# A nanobody against a bacterial nucleotidyl transferase domain

Let's begin with the surface our binder covers. It combines helices, strands and loops, and it offers a cluster of acidic side chains, several isoleucines and a tryptophan. It belongs to a bacterial polymerase nucleotidyl transferase domain-containing protein, and the binder is a nanobody.

Here is the target: MVDESIVTVVRQYLQTLVERGIPVRYGVIFGSQASGHPNTWSDIDLLVVSPRFDYERRREDVNLLWHIAARTDSRIEPIAVGQRQFEEDDSSAIIEIARREGQKIPLAD

And here is the starting nanobody: EVQLVESGGGLVQPGRSLTLSCAASGFTGEPKSEGWYRQAPGKQRELVAAIANDMPYYADSVKGRFTISRDNAKNSIYLQMNSLRPEDTALYYCARFYVDRRYGDEQYWGQGTQVTVSS

Computed backbone of the complex, before any changes:
């Protein structure tokens, strides 16, 4: 179970992305934060799930994901993932691990 | 120049064991995941085992028989394959996934090492 302070900062991050024009459906926290073994320097590994990323993945979007991460909490390491990609992709270890063991973070509490 | 080099493949009888190695060179920083994929003739490439954020993951078909491990000093990962079956026959690939704010996300692949399990 992910620490509530991490969930709070991730929700803020996702909400900021929506305000900036990325139609985020939800985030998925995975990795050490989700496994319950984080240390002080642990990254916040985050899938940013959006149907936009099923159609195209523009450098401007990737730049924005990282720009907002740096301004919100520099531990956030975002990965752009399509919504269909997250639900159906069987060929990516990161997506399979996040689907099985990750914590989904909706935009609203 | 980044490089992933697999080794340890070969022809083995069913029920035997084999260890695959993957040496990485030229990479900067830690990968988000690293692991093993395989592709049998006429099939899609599939994940076999991976390490992401120090946590191992295994495909259901190999759980309990295969073990992935990492040696950070040698910048290498290994796949210990026990109780091999004919259906494990495939070209086995080492792969790394990187998240880089400068260059974006990227998956890197090795050239593959053949494992053949046959009587």
């Amino acid at each position: 179970m992910v620490d509530e302070s991490i969930v709070t900062v991730v929700r803020q991050y996702l909400q900021t992305l929506v305000e900036r024009g990325i139609p985020v459906r939800y985030g998925v926290i995975f990795g050490s934060q989700a496994s319950g073994h984080p240390n002080t320097w642990s990254d916040i590994d985050l899938l940013v799930v959006s149907p936009r990323f099923d159609y195209e993945r523009r450098r401007e979007d990737v730049n924005l994901l990282w720009h907002i991460a740096a301004r919100t909490d520099s531990r956030i390491e975002p990965i752009a993932v399509g919504q269909r990609q997250f639900e159906e992709d069987d060929s990516s270890a990161i997506i399979e691990i996040a689907r099985r063991e990750g914590q989904k973070i909706p935009l609203a509490d | 120049e980044v490089q992933l080099v697999e080794s340890g493949g070969g022809l083995v009888q069913p029920g035997r064991s084999l260890t695959l190695s993957c040496a990485a060179s030229g990479f900067t920083g830690e990968p988000k995941s690293e692991g093993w994929y395989r592709q049998a003739p006429g099939k899609q490439r599939e994940l076999v085992a991976a390490i992401a954020n120090d946590m191992p993951y295994y495909a259901d078909s190999v759980k309990g028989r295969f073990t992935i491990s990492r040696d950070n000093a040698k910048n290498s990962i290994y796949l210990q394959m026990n109780s091999l079956r004919p259906e494990d026959t495939a070209l086995y690939y080492c792969a790394r996934f990187y998240v880089d704010r400068r260059y974006g996300d990227e998956q890197y692949w090795g050239q593959g090492t053949q494992v053949t399990v046959s009587s």

Every structure and outcome we discuss is a model's prediction, plausible but unchecked by experiment. Numbering runs sequentially along each chain, without an antibody scheme. We compare each variant with the best design so far, which we call the template, and mutations are always in the binder.

## Contacts from the three CDR loops

We start in CDR3 with R101Y, which replaces an arginine lying against the target's Trp66. The variant ranks worse. The model cannot place it with confidence, so we can only guess that arginine suits the indole ring, perhaps through a cation–π interaction.

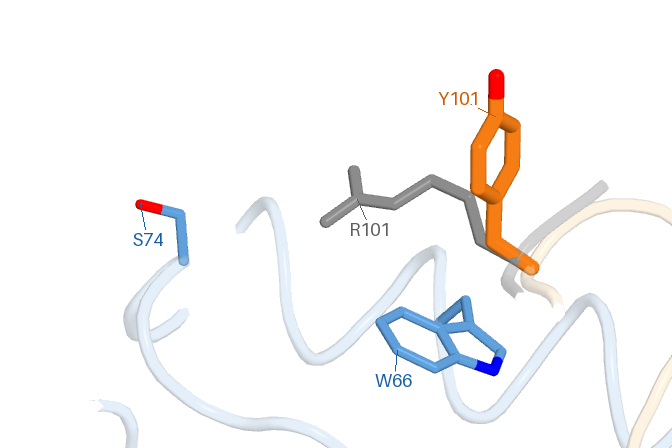
R101Y near the target's Trp66 and Ser74, with the old side chain in gray, the new one in orange and target residues in blue. Each close-up shows one of several predicted models, with close polar atoms joined by dashes; the text follows the consensus of the predictions, so the two can differ.

In CDR2, Y57T changes a tyrosine that hydrogen-bonds to the target's Glu96 and rests against Glu96, Ile97 and Arg100. The calculation disfavors it. No reliable pose emerges, but threonine is probably too short to span that stretch of helix.

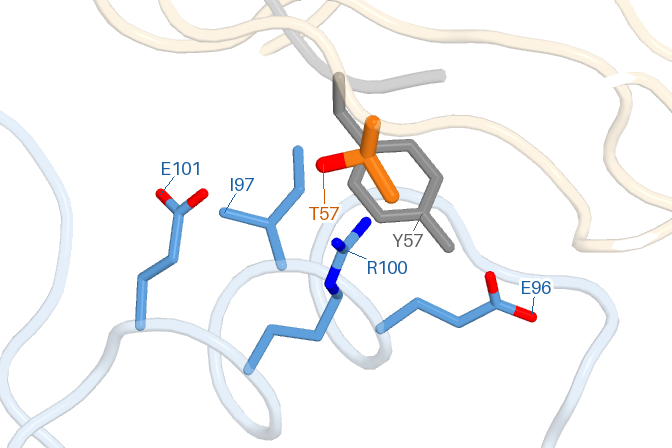
Y57T beside the target's Glu96, Ile97, Arg100 and Glu101.

In CDR1, S33F puts a ring where a serine touches the target's Ile94. This ranks far worse. The binding geometry is uncertain, though a plausible reading is that the position has little room.

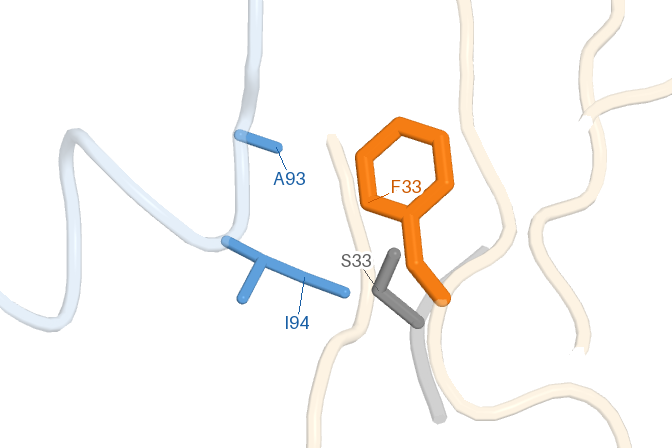
S33F with the target's Ala93 and Ile94.

Next door, K32N replaces a lysine that forms salt bridges with the target's Asp43, Asp45 and Glu77. It is expected to reduce affinity sharply. Again the model settles on no trustworthy arrangement. Presumably a short, neutral amide cannot replace a positive charge reaching in among carboxylates.

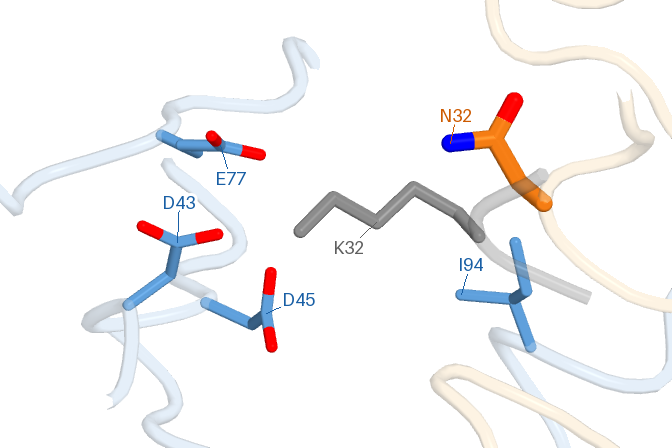
K32N among the target's Asp43, Asp45, Glu77 and Ile94.

Now consider a pair, N53D/D105N. In CDR2, Asn53 touches the target's Gly31 and hydrogen-bonds to its Asp45. In CDR3, Asp105 forms a salt bridge with the target's Arg57 and contacts its Ile79. The variant ranks about the same, so the starting design remains our template.

The new Asp53 brings a like charge close to the target's Asp45, while Asn105 only grazes Ile79 and Ala80. The binder's Tyr57 also trades the target's Arg100 for Glu101. The mutations may both be harmless, or they may cancel.

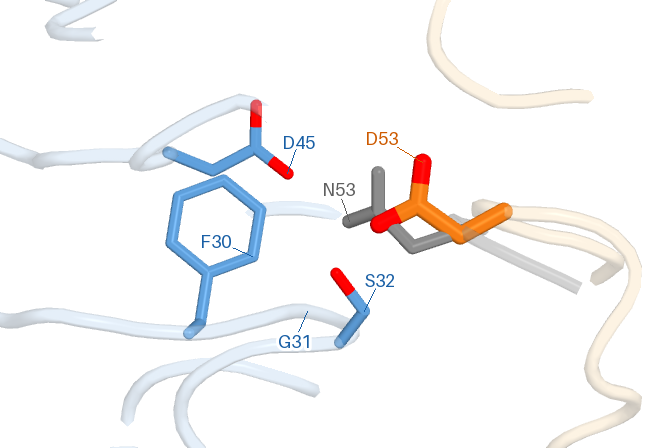
N53D near the target's Phe30, Gly31, Ser32 and Asp45.

## Around the helix carrying the target's Ile94 and Ile97

A52I enlarges a CDR2 alanine that scarcely reaches the target's Ile94 and Ile97. The mutation is predicted to be helpful, and it enters the template. Ile52 now sits against both isoleucines and Ala93, although the binder's Tyr57 loses contact with the target's Arg100. The likely benefit is that a branched hydrocarbon fills a gap over nonpolar surface.

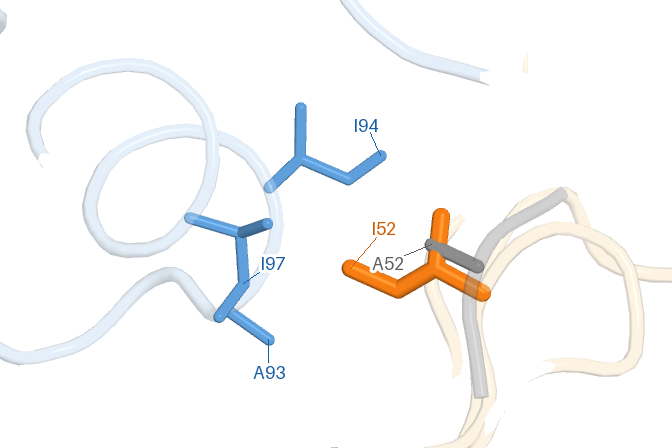
A52I facing the target's Ala93, Ile94 and Ile97.

On that template, S33M/R101Y changes the serine on the target's Ile94 and the arginine on its Trp66. The pair ranks worse. Met33 touches Ala93 as well as Ile94, and Tyr101 stays on Trp66, so the contacts offer no clear explanation. Since R101Y alone is disfavored in the starting design, we cannot assign the loss to methionine.

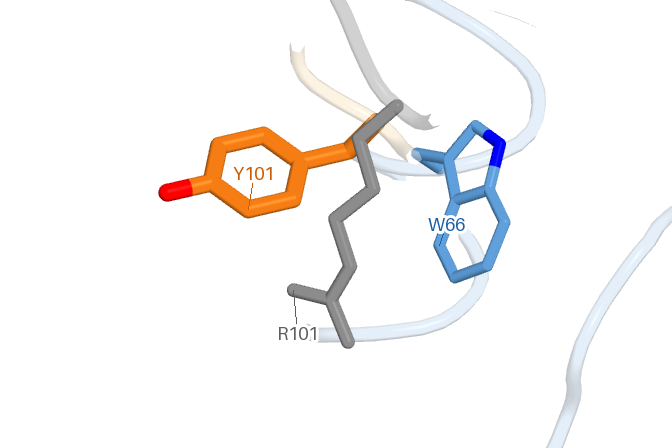
R101Y with the target's Trp66.

I52V trims a carbon from the isoleucine that meets the target's Ala93, Ile94 and Ile97. It is predicted to be harmless, with no real gain, and we keep Ile52. Valine lets go of Ala93 but holds both isoleucines, which suggests that they are the partners that matter.

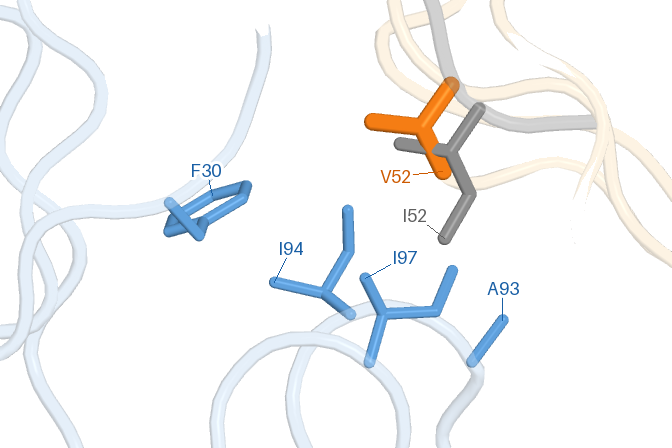
I52V with the target's Phe30, Ala93, Ile94 and Ile97.

## CDR3, from the target's Trp66 to its Ile79

Here is D105N by itself. In the current template, Asp105 only brushes the target's Ile79 and Ala80. The calculation favors the mutation, and we carry it forward. Asn105 hydrogen-bonds to the backbone of Ala80, plausibly because an amide can donate a hydrogen where a carboxylate cannot. In hindsight, N53D may mask this benefit in the earlier pair, though the templates differ.

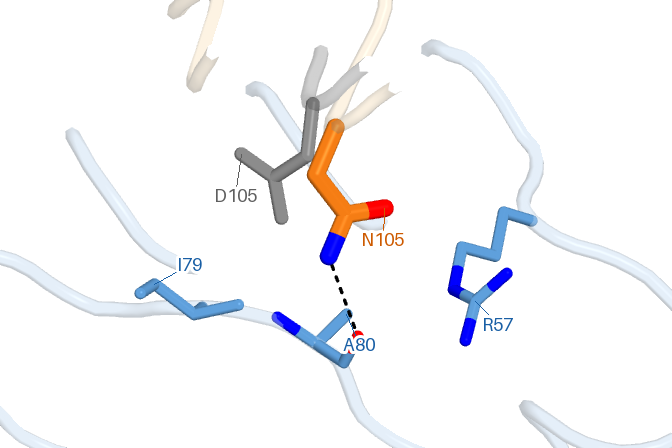
D105N beside the target's Arg57, Ile79 and Ala80.

R101L offers the target's Trp66 a leucine in place of the arginine resting on it. This is predicted to be harmful. Leucine keeps the contact, while the binder's Tyr37 loses a hydrogen bond to the backbone of the target's Ser91. With both tyrosine and leucine disfavored, touching the ring seems insufficient, and arginine's charge or reach may count.

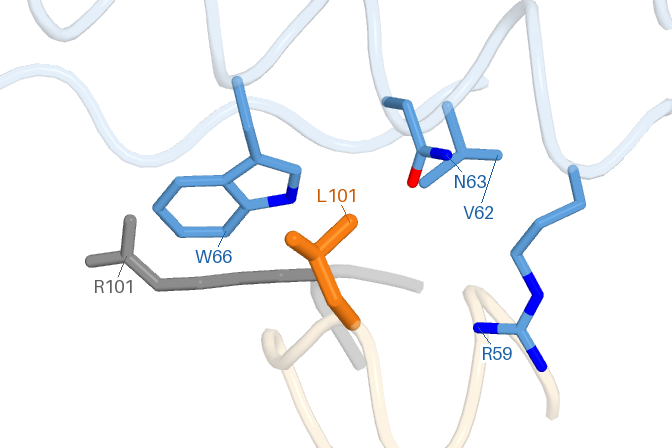
R101L with the target's Arg59, Val62, Asn63 and Trp66.

N105L swaps the amide bonded to the target's Ala80 backbone for a hydrocarbon of similar size. The variant ranks worse. Leu105 makes only glancing contact with the target's Ile79, Ser92 and Ile94, and the missing hydrogen bond is a likely cost.

Other contacts shift too. The binder's Tyr37 leaves the target's Ser91 for Ala93, and its Phe97 comes off Ile79. New contacts from the binder's Leu47 to the target's Ile97, and from its Tyr58 backbone to Arg100, apparently do not compensate.

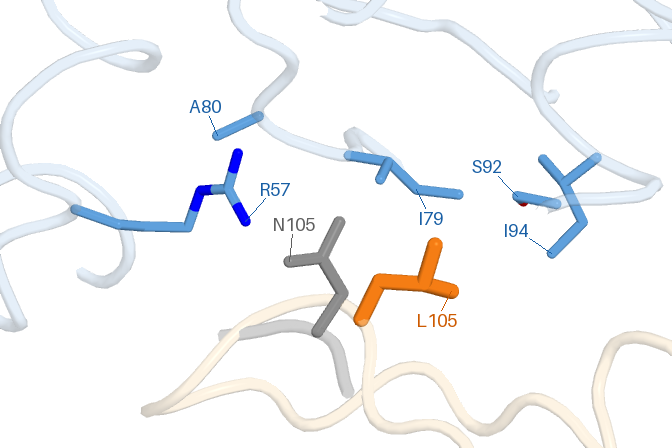
N105L amid the target's Arg57, Ile79, Ala80, Ser92 and Ile94.

N105Y replaces the same asparagine, with its bond to Ala80, by a tyrosine. This is expected to enhance affinity, and the variant becomes the template. Tyr105 lies against the target's Arg57 and Ile79, hydrogen-bonds to Arg57 and Gln85, and also bonds to Arg57 through its own backbone.

The backbone of the binder's Tyr103 bonds to that arginine as well. In the framework, Leu47 reaches the target's Ile97, and Tyr37 gains contact with Ala93 while losing its bond to Ser91. Taken together, the variants suggest that position 105 prefers an uncharged side chain able to form hydrogen bonds, with a ring adding useful surface.

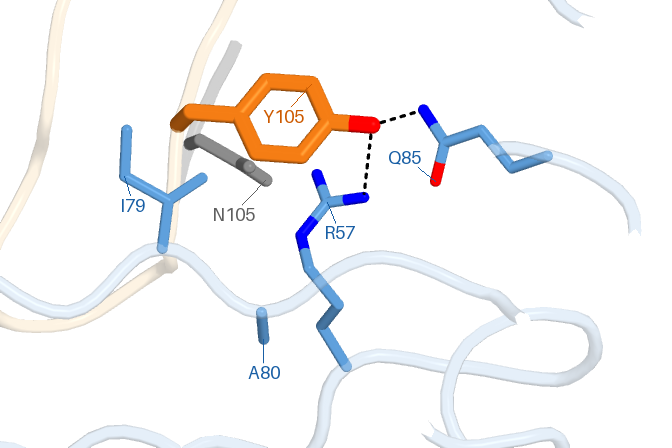
N105Y with the target's Arg57, Ile79, Ala80 and Gln85.

## The target's Ser92 to Ile94

At the base of CDR3, F97E puts a charge in place of a phenylalanine that contacts the target's Ile79 and Ile94. It ranks better, and Glu97 joins the template. The glutamate sits against the target's Ser92 and Ile94 and hydrogen-bonds to Ser92 and to the backbone of Ala93 and Ile94.

Why might an acid suit this spot? A helix begins here, and the first turn of a helix exposes backbone NH groups that a carboxylate can cap. That probably outweighs the contacts lost by the binder's Tyr37, with Ser92 and Ala93, and by its Tyr103, with Arg57. The binder's Lys32 also settles against the target's Asp45.

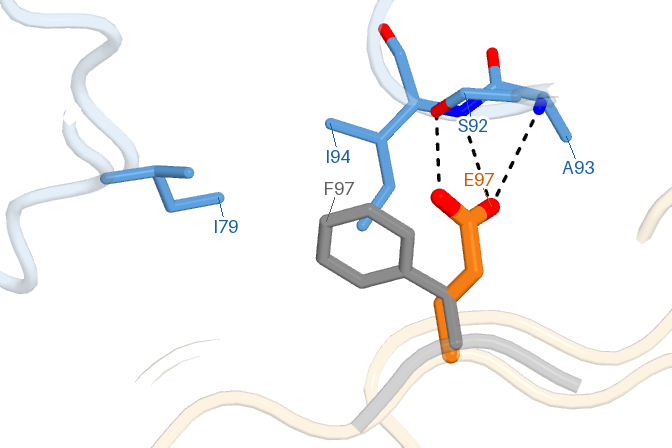
F97E next to the target's Ile79, Ser92, Ala93 and Ile94.

## The rim of the interface

M55R changes a CDR2 methionine that has no consistent contact with the target. The ranking is essentially unchanged, and Met55 stays. Arginine merely skims the target's Ser35, so this position is probably too peripheral to matter much.

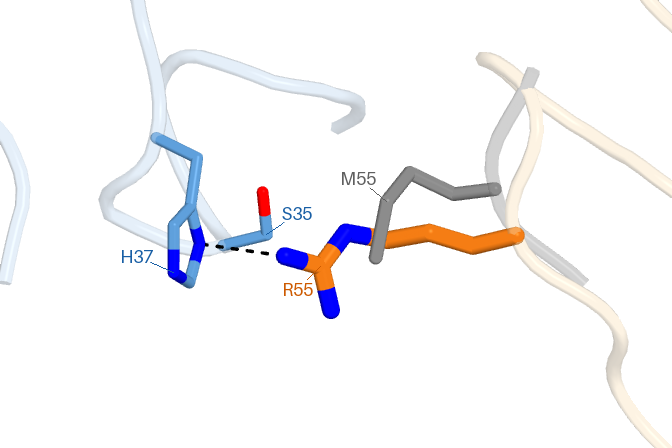
M55R near the target's Ser35 and His37.

In CDR3, D100S/Y103E alters an aspartate that just reaches the target's Trp66 and a tyrosine with no lasting partner. The pair is favored by the calculation, and both mutations enter the template. Ser100 still only brushes Trp66, Glu103 lightly touches the target's Arg59, and the binder's Tyr37 regains contact with Ala93. Moving a negative charge toward Arg59 may help, but such faint contacts explain little, and neither mutation can take the credit alone.

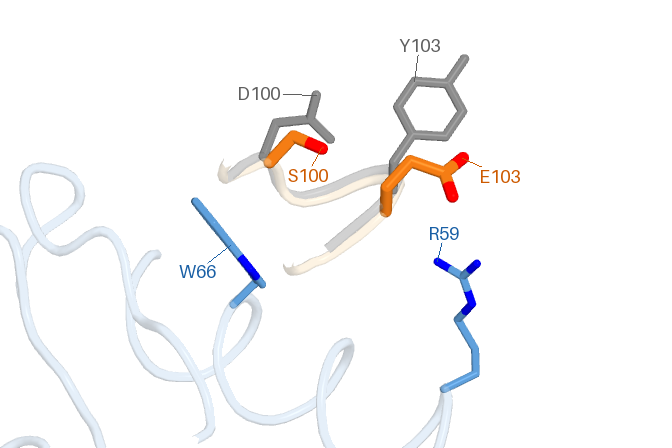
D100S/Y103E with the target's Arg59 and Trp66.

## The acidic cluster and its nonpolar neighbors

K32W/I52L changes CDR1 and CDR2 together. In this template, Lys32 forms salt bridges with the target's Asp45 and Glu77 and lies along Asp45 and Ile94, while Ile52 contacts the target's Phe30, Ile94 and Ile97. The variant ranks far worse, and the template stands.

Trp32 touches the target's Phe30, Asp45, Glu77, Ile79 and Ile94, but it cannot form salt bridges. Leu52 keeps the partners of isoleucine, while the binder's Ser33 and Leu47 lose the target's Ile94 and Ile97, respectively. Given K32N, the missing charge is the likeliest cause, although we cannot exclude a cost from leucine.

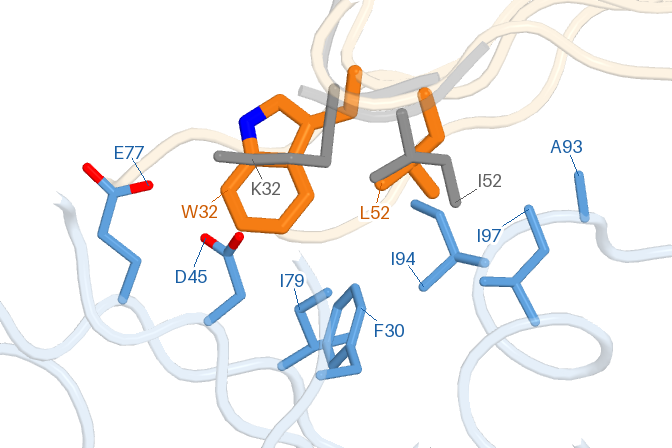
K32W/I52L with the target's Phe30, Asp45, Glu77, Ile79, Ile94 and Ile97.

## The interface as a whole

The best design carries A52I/F97E/D100S/Y103E/D105Y. It ranks far better than the start, and the model is confident about its interface.

Here is its sequence: EVQLVESGGGLVQPGRSLTLSCAASGFTGEPKSEGWYRQAPGKQRELVAAIINDMPYYADSVKGRFTISRDNAKNSIYLQMNSLRPEDTALYYCAREYVSRREGYEQYWGQGTQVTVSS

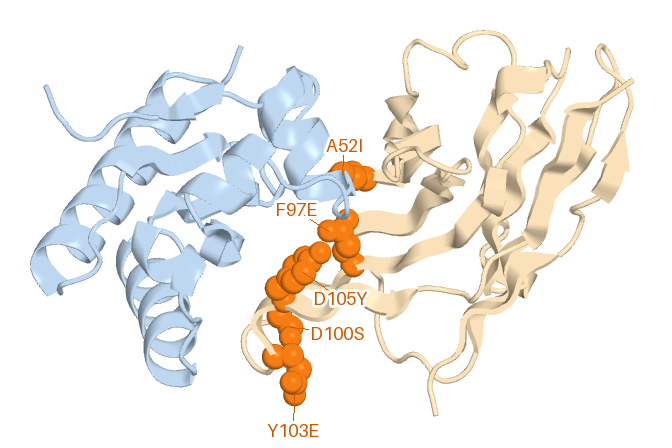
The final complex, with the target in pale blue, the binder in pale orange and side chains that differ from the start as orange spheres.

So what does this target want? The predictions favor a lysine at binder position 32 for the target's Asp45 and Glu77, a glutamate at 97 for the start of the helix, and isoleucine or valine at 52 for the target's Ile94 and Ile97. They favor keeping the binder's Tyr57 on that helix and its Arg101 on Trp66. The binder's Tyr37, Leu47 and Val99 add contacts, though no variant tests them.

At 105, the preference is for a neutral side chain that can hydrogen-bond, especially tyrosine, although in the final complex it retains only its packing against Ile79. Ser100 and Glu103 are favored as a pair.

The calculations advise against removing the charge at 32, putting a bulky ring at 33, shortening 57 to threonine, replacing Arg101 with tyrosine or leucine, and placing leucine at 105. Overall, they favor matching each side chain to the chemistry it faces, including the target's backbone, over simply touching more surface.